Scientist: The target is a thiol-disulfide isomerase, or thioredoxin, from Halobacteria, with this sequence: MTGVRRRELLGAVAAATTVATAGCNSLGRTLTGDDGDDPESVTVETIDASGSRAGSTVVPEPGRVTFVEFFATTCPICASQMSVVGDAYRQTGEDVQFLSVTSEPVGLTVSREDVAAWWDDHDGGWPVGVDDGVALARKYGATSIPTAVVVAPDGTVAWSHTGRTTASRIVAEIRAAGGDSTP

The starting minibinder is: DEDEKMLNTMEFYYINARRRKRRLEAGYDEDDYENYKYGRRDLRFFIRYAKRNDRRLLRRYLRRIRRLQ

Colleague: The complexes are computer models, so every structure and binding outcome here is a prediction rather than a measurement.

Scientist: What happens with K5L, M6L and I15L in the binder's first helix?

Colleague: Lys5 forms a salt bridge with target Asp132 and lies against Gly133, Met6 has no stable partner, and Ile15 touches target Leu31. The mutant ranks worse, so the starting design remains our template for further substitutions. No reliable pose emerges to explain this, though losing the salt bridge may contribute.

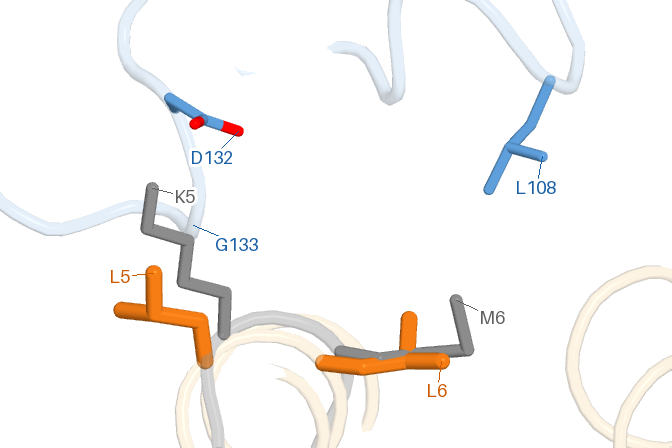
K5L and M6L are overlaid on the template's pose near target Leu108, Asp132 and Gly133, with old side chains gray, new ones orange and target residues blue. Here and below, any dashes link polar atoms that lie close in one sampled model; the text counts only contacts that most of the models share.

Scientist: What about E11D, N16E and R64Y?

Colleague: Glu11 rests on target Leu31, Asn16 grazes target Thr143 and Ser144, and Arg64, in the third helix, sits near the like-charged target Arg138. Computed binding goes down. The binder's placement is uncertain, so contacts cannot say why, but removing a possible repulsion is not enough to carry this combination.

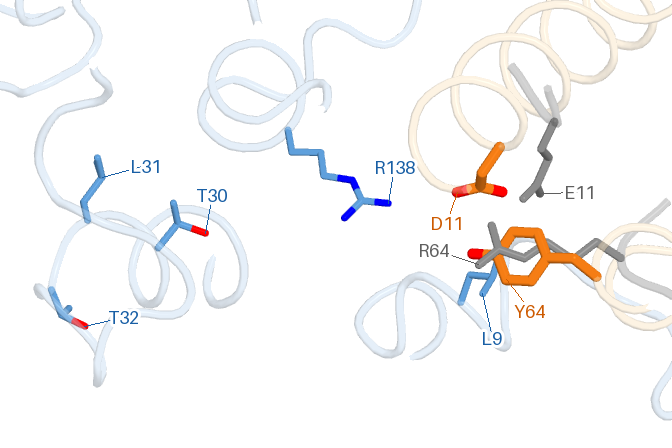
E11D and R64Y are shown with target Leu31, Thr32 and Arg138.

Scientist: And Y13F with F46L?

Colleague: Tyr13 in the first helix and Phe46 in the second both lean on target Pro105, and Phe46 also meets target Leu108. This mutant ranks far better and becomes the template. The pose shifts: Phe13 stays on the proline, Leu46 only brushes its partners, and binder Glu4 moves away from target Asp34. Shedding a hydroxyl beside a nonpolar ring may help, as may the reduced repulsion, but neither substitution can be credited alone.

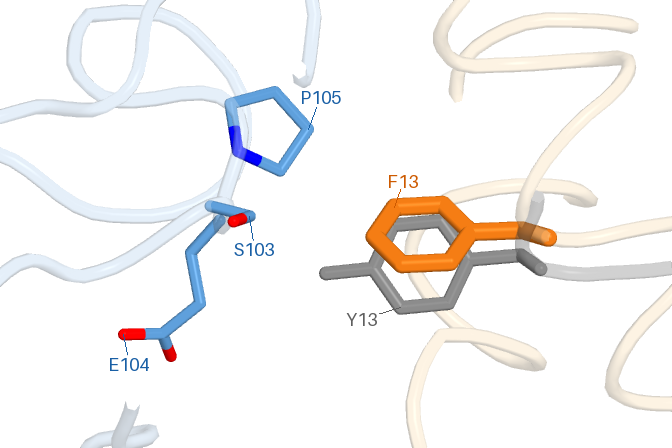
Y13F is shown beside target Ser103, Glu104 and Pro105.

Scientist: How do T9I and Y38N fare on that template?

Colleague: Thr9 touches target Val134, while Tyr38, in the second helix, sits against target Ala72 and Ile145. Predicted affinity decreases sharply. Ile9 meets target Pro105 and Gly133 instead, and Asn38 hydrogen-bonds to the backbone of target Thr74. The binder moves, and its Asn35 loses hold of target Ser144 and Ile145. A small amide probably cannot replace the ring's nonpolar packing.

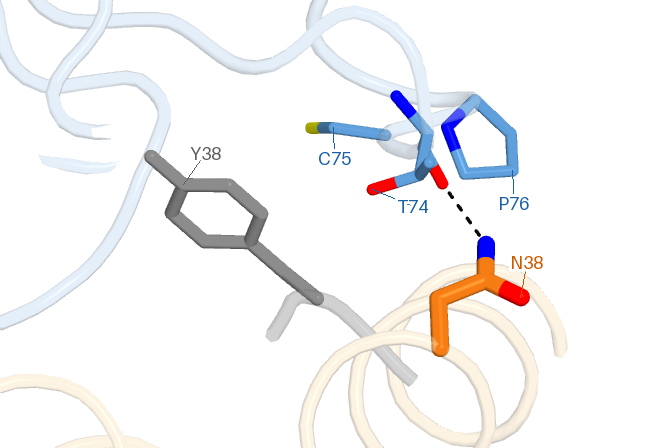
Y38N appears near target Thr74, Cys75 and Pro76, with the old binder overlaid on the new pose.

Scientist: What do T9H and R19N do?

Colleague: Thr9 again starts on target Val134, and Arg19 hydrogen-bonds to target Thr143. The mutant comes out behind in the prediction. In a shifted pose, His9 bonds to the backbone of target Ser103 and touches Pro105, Gly133 and Val134, while Asn19 has no lasting contact. The lost arginine bond or the extra bulk at position 9 might outweigh those gains.

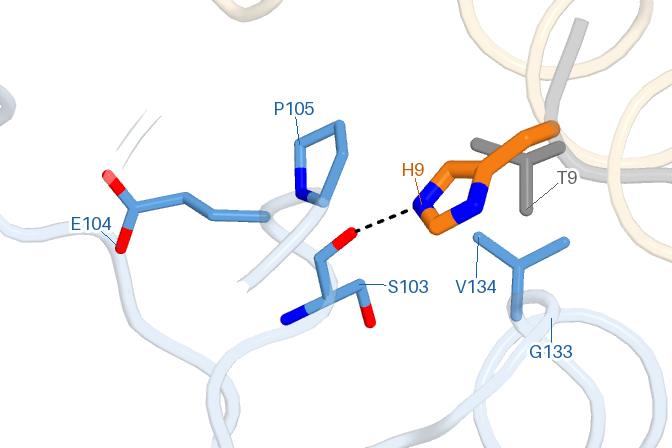
T9H is shown among target Ser103, Pro105, Gly133 and Val134.

Scientist: And Y38Q by itself?

Colleague: That replaces the ring lying on target Ala72 and Ile145. The modelled interface deteriorates greatly. Gln38 touches target Thr74 instead, binder Asn35 slips off target Ser144, and binder Asp42 loses its packing with target Pro105 and its hydrogen bond to Thr109. This lone substitution suggests that the ring both fills its site and steadies its neighbours.

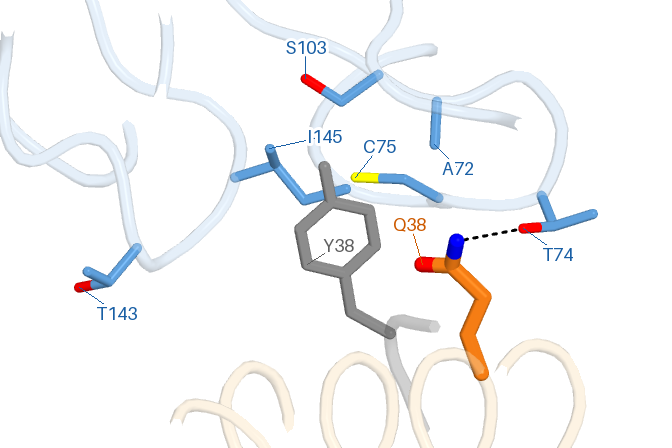
Y38Q is shown with target Ala72, Thr74 and Ile145.

Scientist: What if Y38Q comes with T9M and R48K?

Colleague: Tyr38 and Thr9 have the same starting partners as before, and Arg48 has no consistent one. This ranks worse than the template. The pose changes, Gln38 hydrogen-bonds to target Thr74, Met9 spreads over target Pro105, Gly133 and Val134, and Lys48 stays free. The added contacts may cushion the loss of the ring without making up for it.

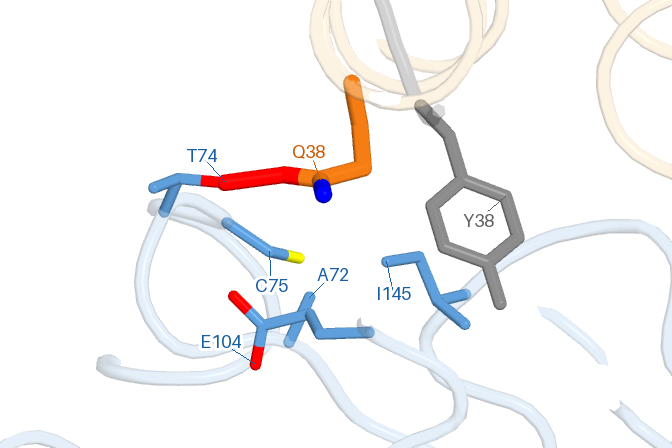
Y38Q appears near target Ala72, Thr74 and Ile145, with the old binder superimposed on the new pose.

Scientist: How about F12V, D31S and D42Y?

Colleague: Phe12 nestles against target Val134, Ala137 and Thr143. In the second helix, Asp31 touches target Ile77, and Asp42 contacts target Pro105 and hydrogen-bonds to Thr109. Computed binding goes down steeply. With no dependable pose, I can only suggest that valine underfills the ring's site or that tyrosine crowds the aspartate's.

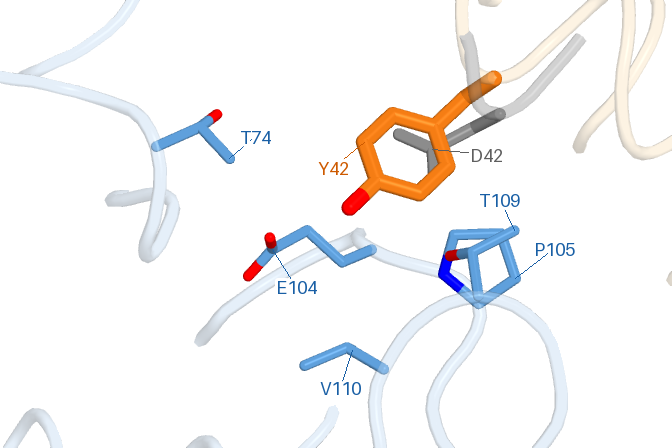
D42Y is overlaid on the template's pose near target Glu104, Pro105 and Thr109.

Scientist: What comes of Y38W with D42S?

Colleague: Tyr38 covers target Ala72 and Ile145, and Asp42 holds target Pro105 and Thr109. Predicted affinity decreases. Trp38 keeps the tyrosine's partners, but Ser42 no longer engages the target. That points toward the lost aspartate contacts, although the larger ring could also carry a cost.

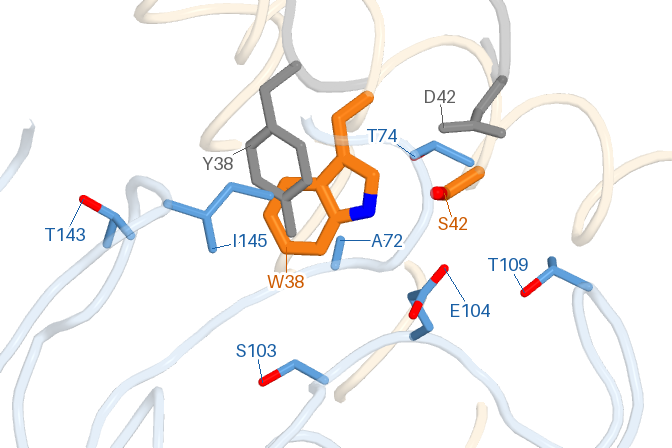
Y38W and D42S are shown with target Ala72, Glu104, Thr109 and Ile145.

Scientist: And F12Y, R20F and L46M?

Colleague: Phe12 lies on target Val134, Ala137 and Thr143, Arg20 hydrogen-bonds to target Ser144, and Leu46 skims target Pro105 and Leu108. The modelled interface improves, and all three substitutions enter the template. As the pose adjusts, Tyr12 keeps Val134 and Ala137 and bonds to the backbone of target Ala142. Phe20 rests on Ser144, and Met46 settles against Leu108. A satisfied hydroxyl and a longer, flexible nonpolar side chain could both help, but their shares cannot be separated.

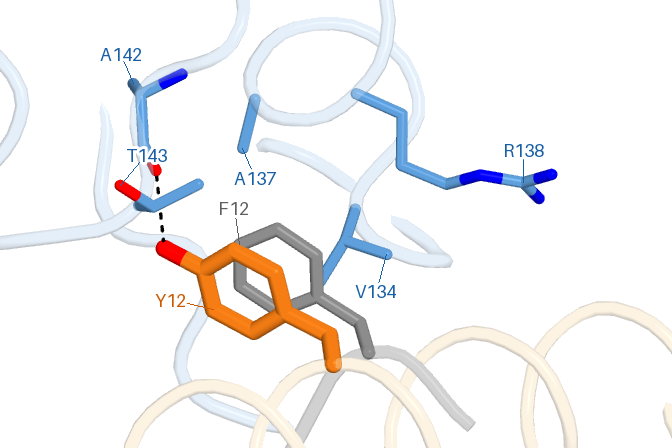
F12Y is shown with target Val134, Ala137, Ala142 and Thr143.

Scientist: What happens with F13Y, D31K and E34D?

Colleague: Phe13 touches target Pro105, Asp31 touches target Ile77 and forms a salt bridge with Arg164, and Glu34 lies on target Pro76. The mutant comes out far behind in the prediction. The pose shifts, with Tyr13 and Lys31 keeping their packing partners, but the bridge disappears and Asp34 loses the proline. Reversing a charge beside the target's arginine is a plausible cause, perhaps compounded by the other changes.

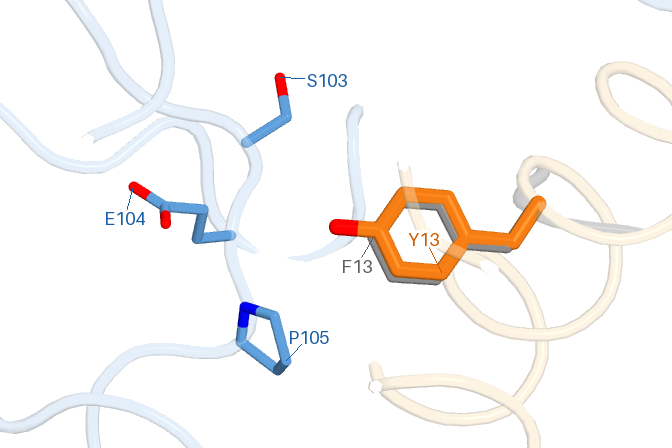
F13Y appears beside target Ser103, Glu104 and Pro105, with the old binder placed on the new pose.

Scientist: How do T9M, Y12F and E34D compare?

Colleague: Thr9 meets target Val134, Tyr12 touches target Val134 and Ala137 and bonds to the Ala142 backbone, and Glu34 meets target Pro76. The mutant ranks worse. Met9 adds target Pro105 and Gly133, and Asp34 keeps the proline this time. Phe12 still packs but loses the hydrogen bond, which fits a useful role for the hydroxyl without isolating it.

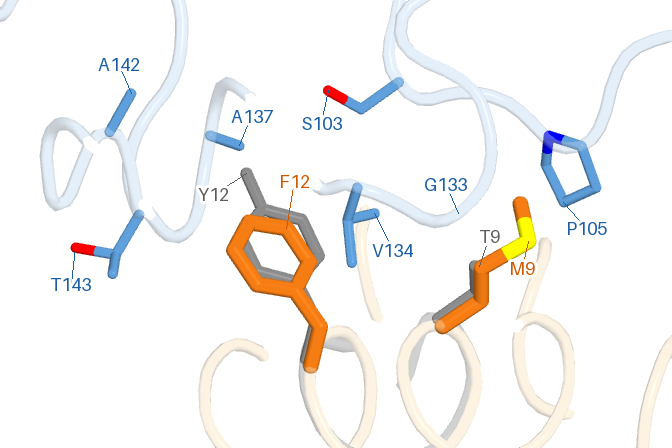
Y12F and T9M are shown with target Pro105, Val134, Ala137 and Ala142.

Scientist: What about G39Y?

Colleague: Gly39, in the second helix, has no regular contact with the target. Predicted affinity increases, and this mutant becomes the template. Tyr39 lies against target Thr143 and hydrogen-bonds to its backbone. The binder resettles, bringing its Tyr12, Phe20 and Tyr38 onto target Arg138, Thr143 and Glu104, respectively. In exchange, binder Phe13 leaves target Pro105, and binder Asn8 and Asn16 lose hydrogen bonds. The ring probably fills vacant space, and replacing glycine may also steady the helix.

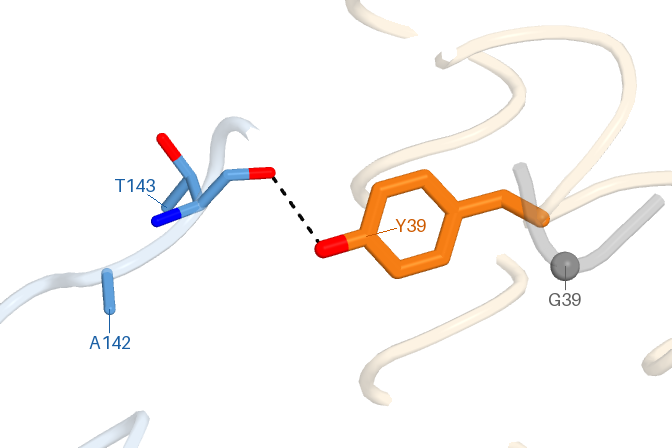
G39Y is shown beside target Ala142 and Thr143.

Scientist: And R19V with Y49F?

Colleague: Arg19 now only grazes target Thr143, and Tyr49 rests on target Leu108. Computed binding is about the same, so the template stays. Val19 makes no stable contact, while Phe49 keeps the leucine. Apparently neither the arginine nor this hydroxyl adds much here.

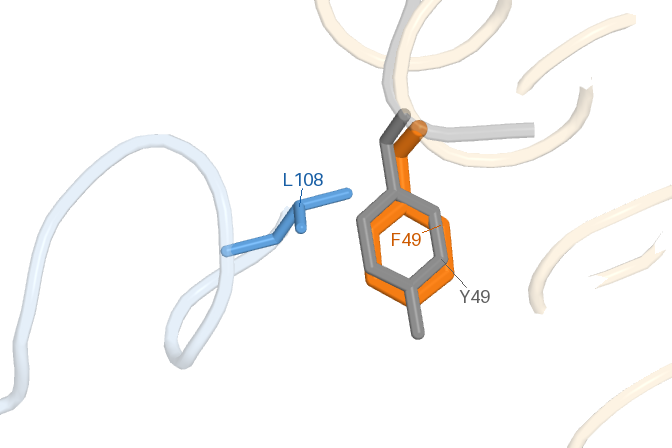
Y49F is shown beside target Leu108.

Scientist: What do R19K, F20G and N35S do?

Colleague: Arg19 brushes target Thr143, Phe20 covers target Thr143 and Ser144, and Asn35 touches Ser144 and bonds to the backbone of target Ile145. The prediction is roughly level, and the template is kept. Lys19 and Gly20 lose contact, but Ser35 preserves the asparagine's interactions. In the shifted pose, Tyr12 bonds to the backbone of target Ala137 and Phe13 regains target Pro105, which may offset the missing ring.

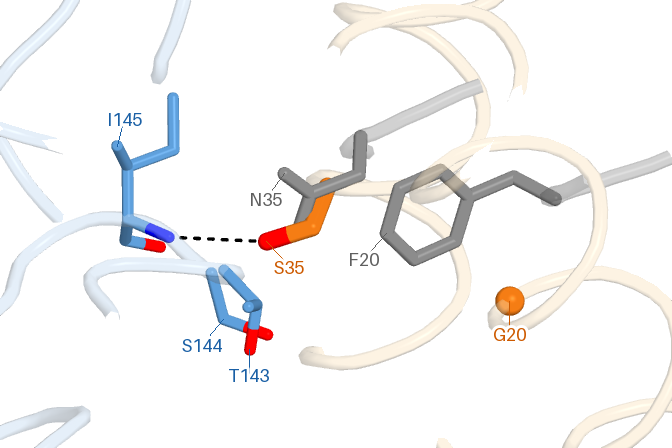
N35S and F20G are shown with target Thr143, Ser144 and Ile145.

Scientist: Which design is best overall?

Colleague: The template carrying F12Y, Y13F, R20F, G39Y and F46M ranks far better than the start, and its interface is predicted with confidence. Its sequence is: DEDEKMLNTMEYFYINARRFKRRLEAGYDEDDYENYKYYRRDLRFMIRYAKRNDRRLLRRYLRRIRRLQ

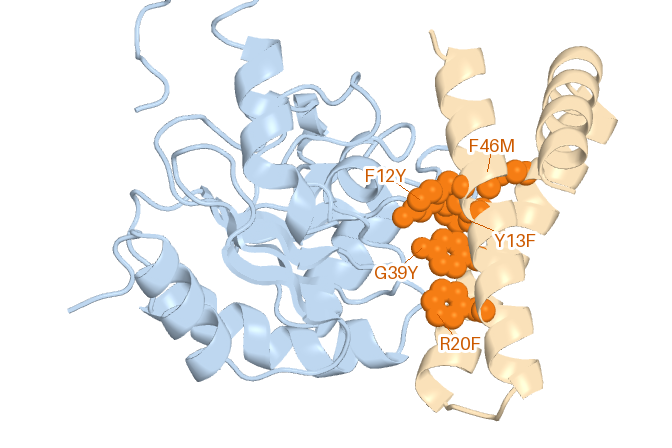
The whole final complex shows the target in pale blue, the binder in pale orange and side chains that differ from the start as orange spheres.

Scientist: What does this target want from a binder?

Colleague: The predictions favor aromatic rings on the first two helices that pack against the target and offer hydroxyls to its loop backbones. The clearest cases are binder Tyr38, on target Ala72 and Ile145, and Tyr39, on target Thr143. Combined substitutions also support Tyr12 near target Ala142, with nonpolar Phe13 and Met46 toward the target's Pro105 loop.

Around these, the models favor Asp31 opposite target Arg164, Asp42 bonding to target Thr109, and a small polar residue at binder position 35 for the target's Ile145 backbone. Binder positions 19 and 20 look tolerant in the final design, and position 49 accepts phenylalanine. The predictions argue against amides at position 38 and, less directly, against a small residue at 12, a positive charge at 31, serine or tyrosine at 42, and side chains bulkier than threonine at 9.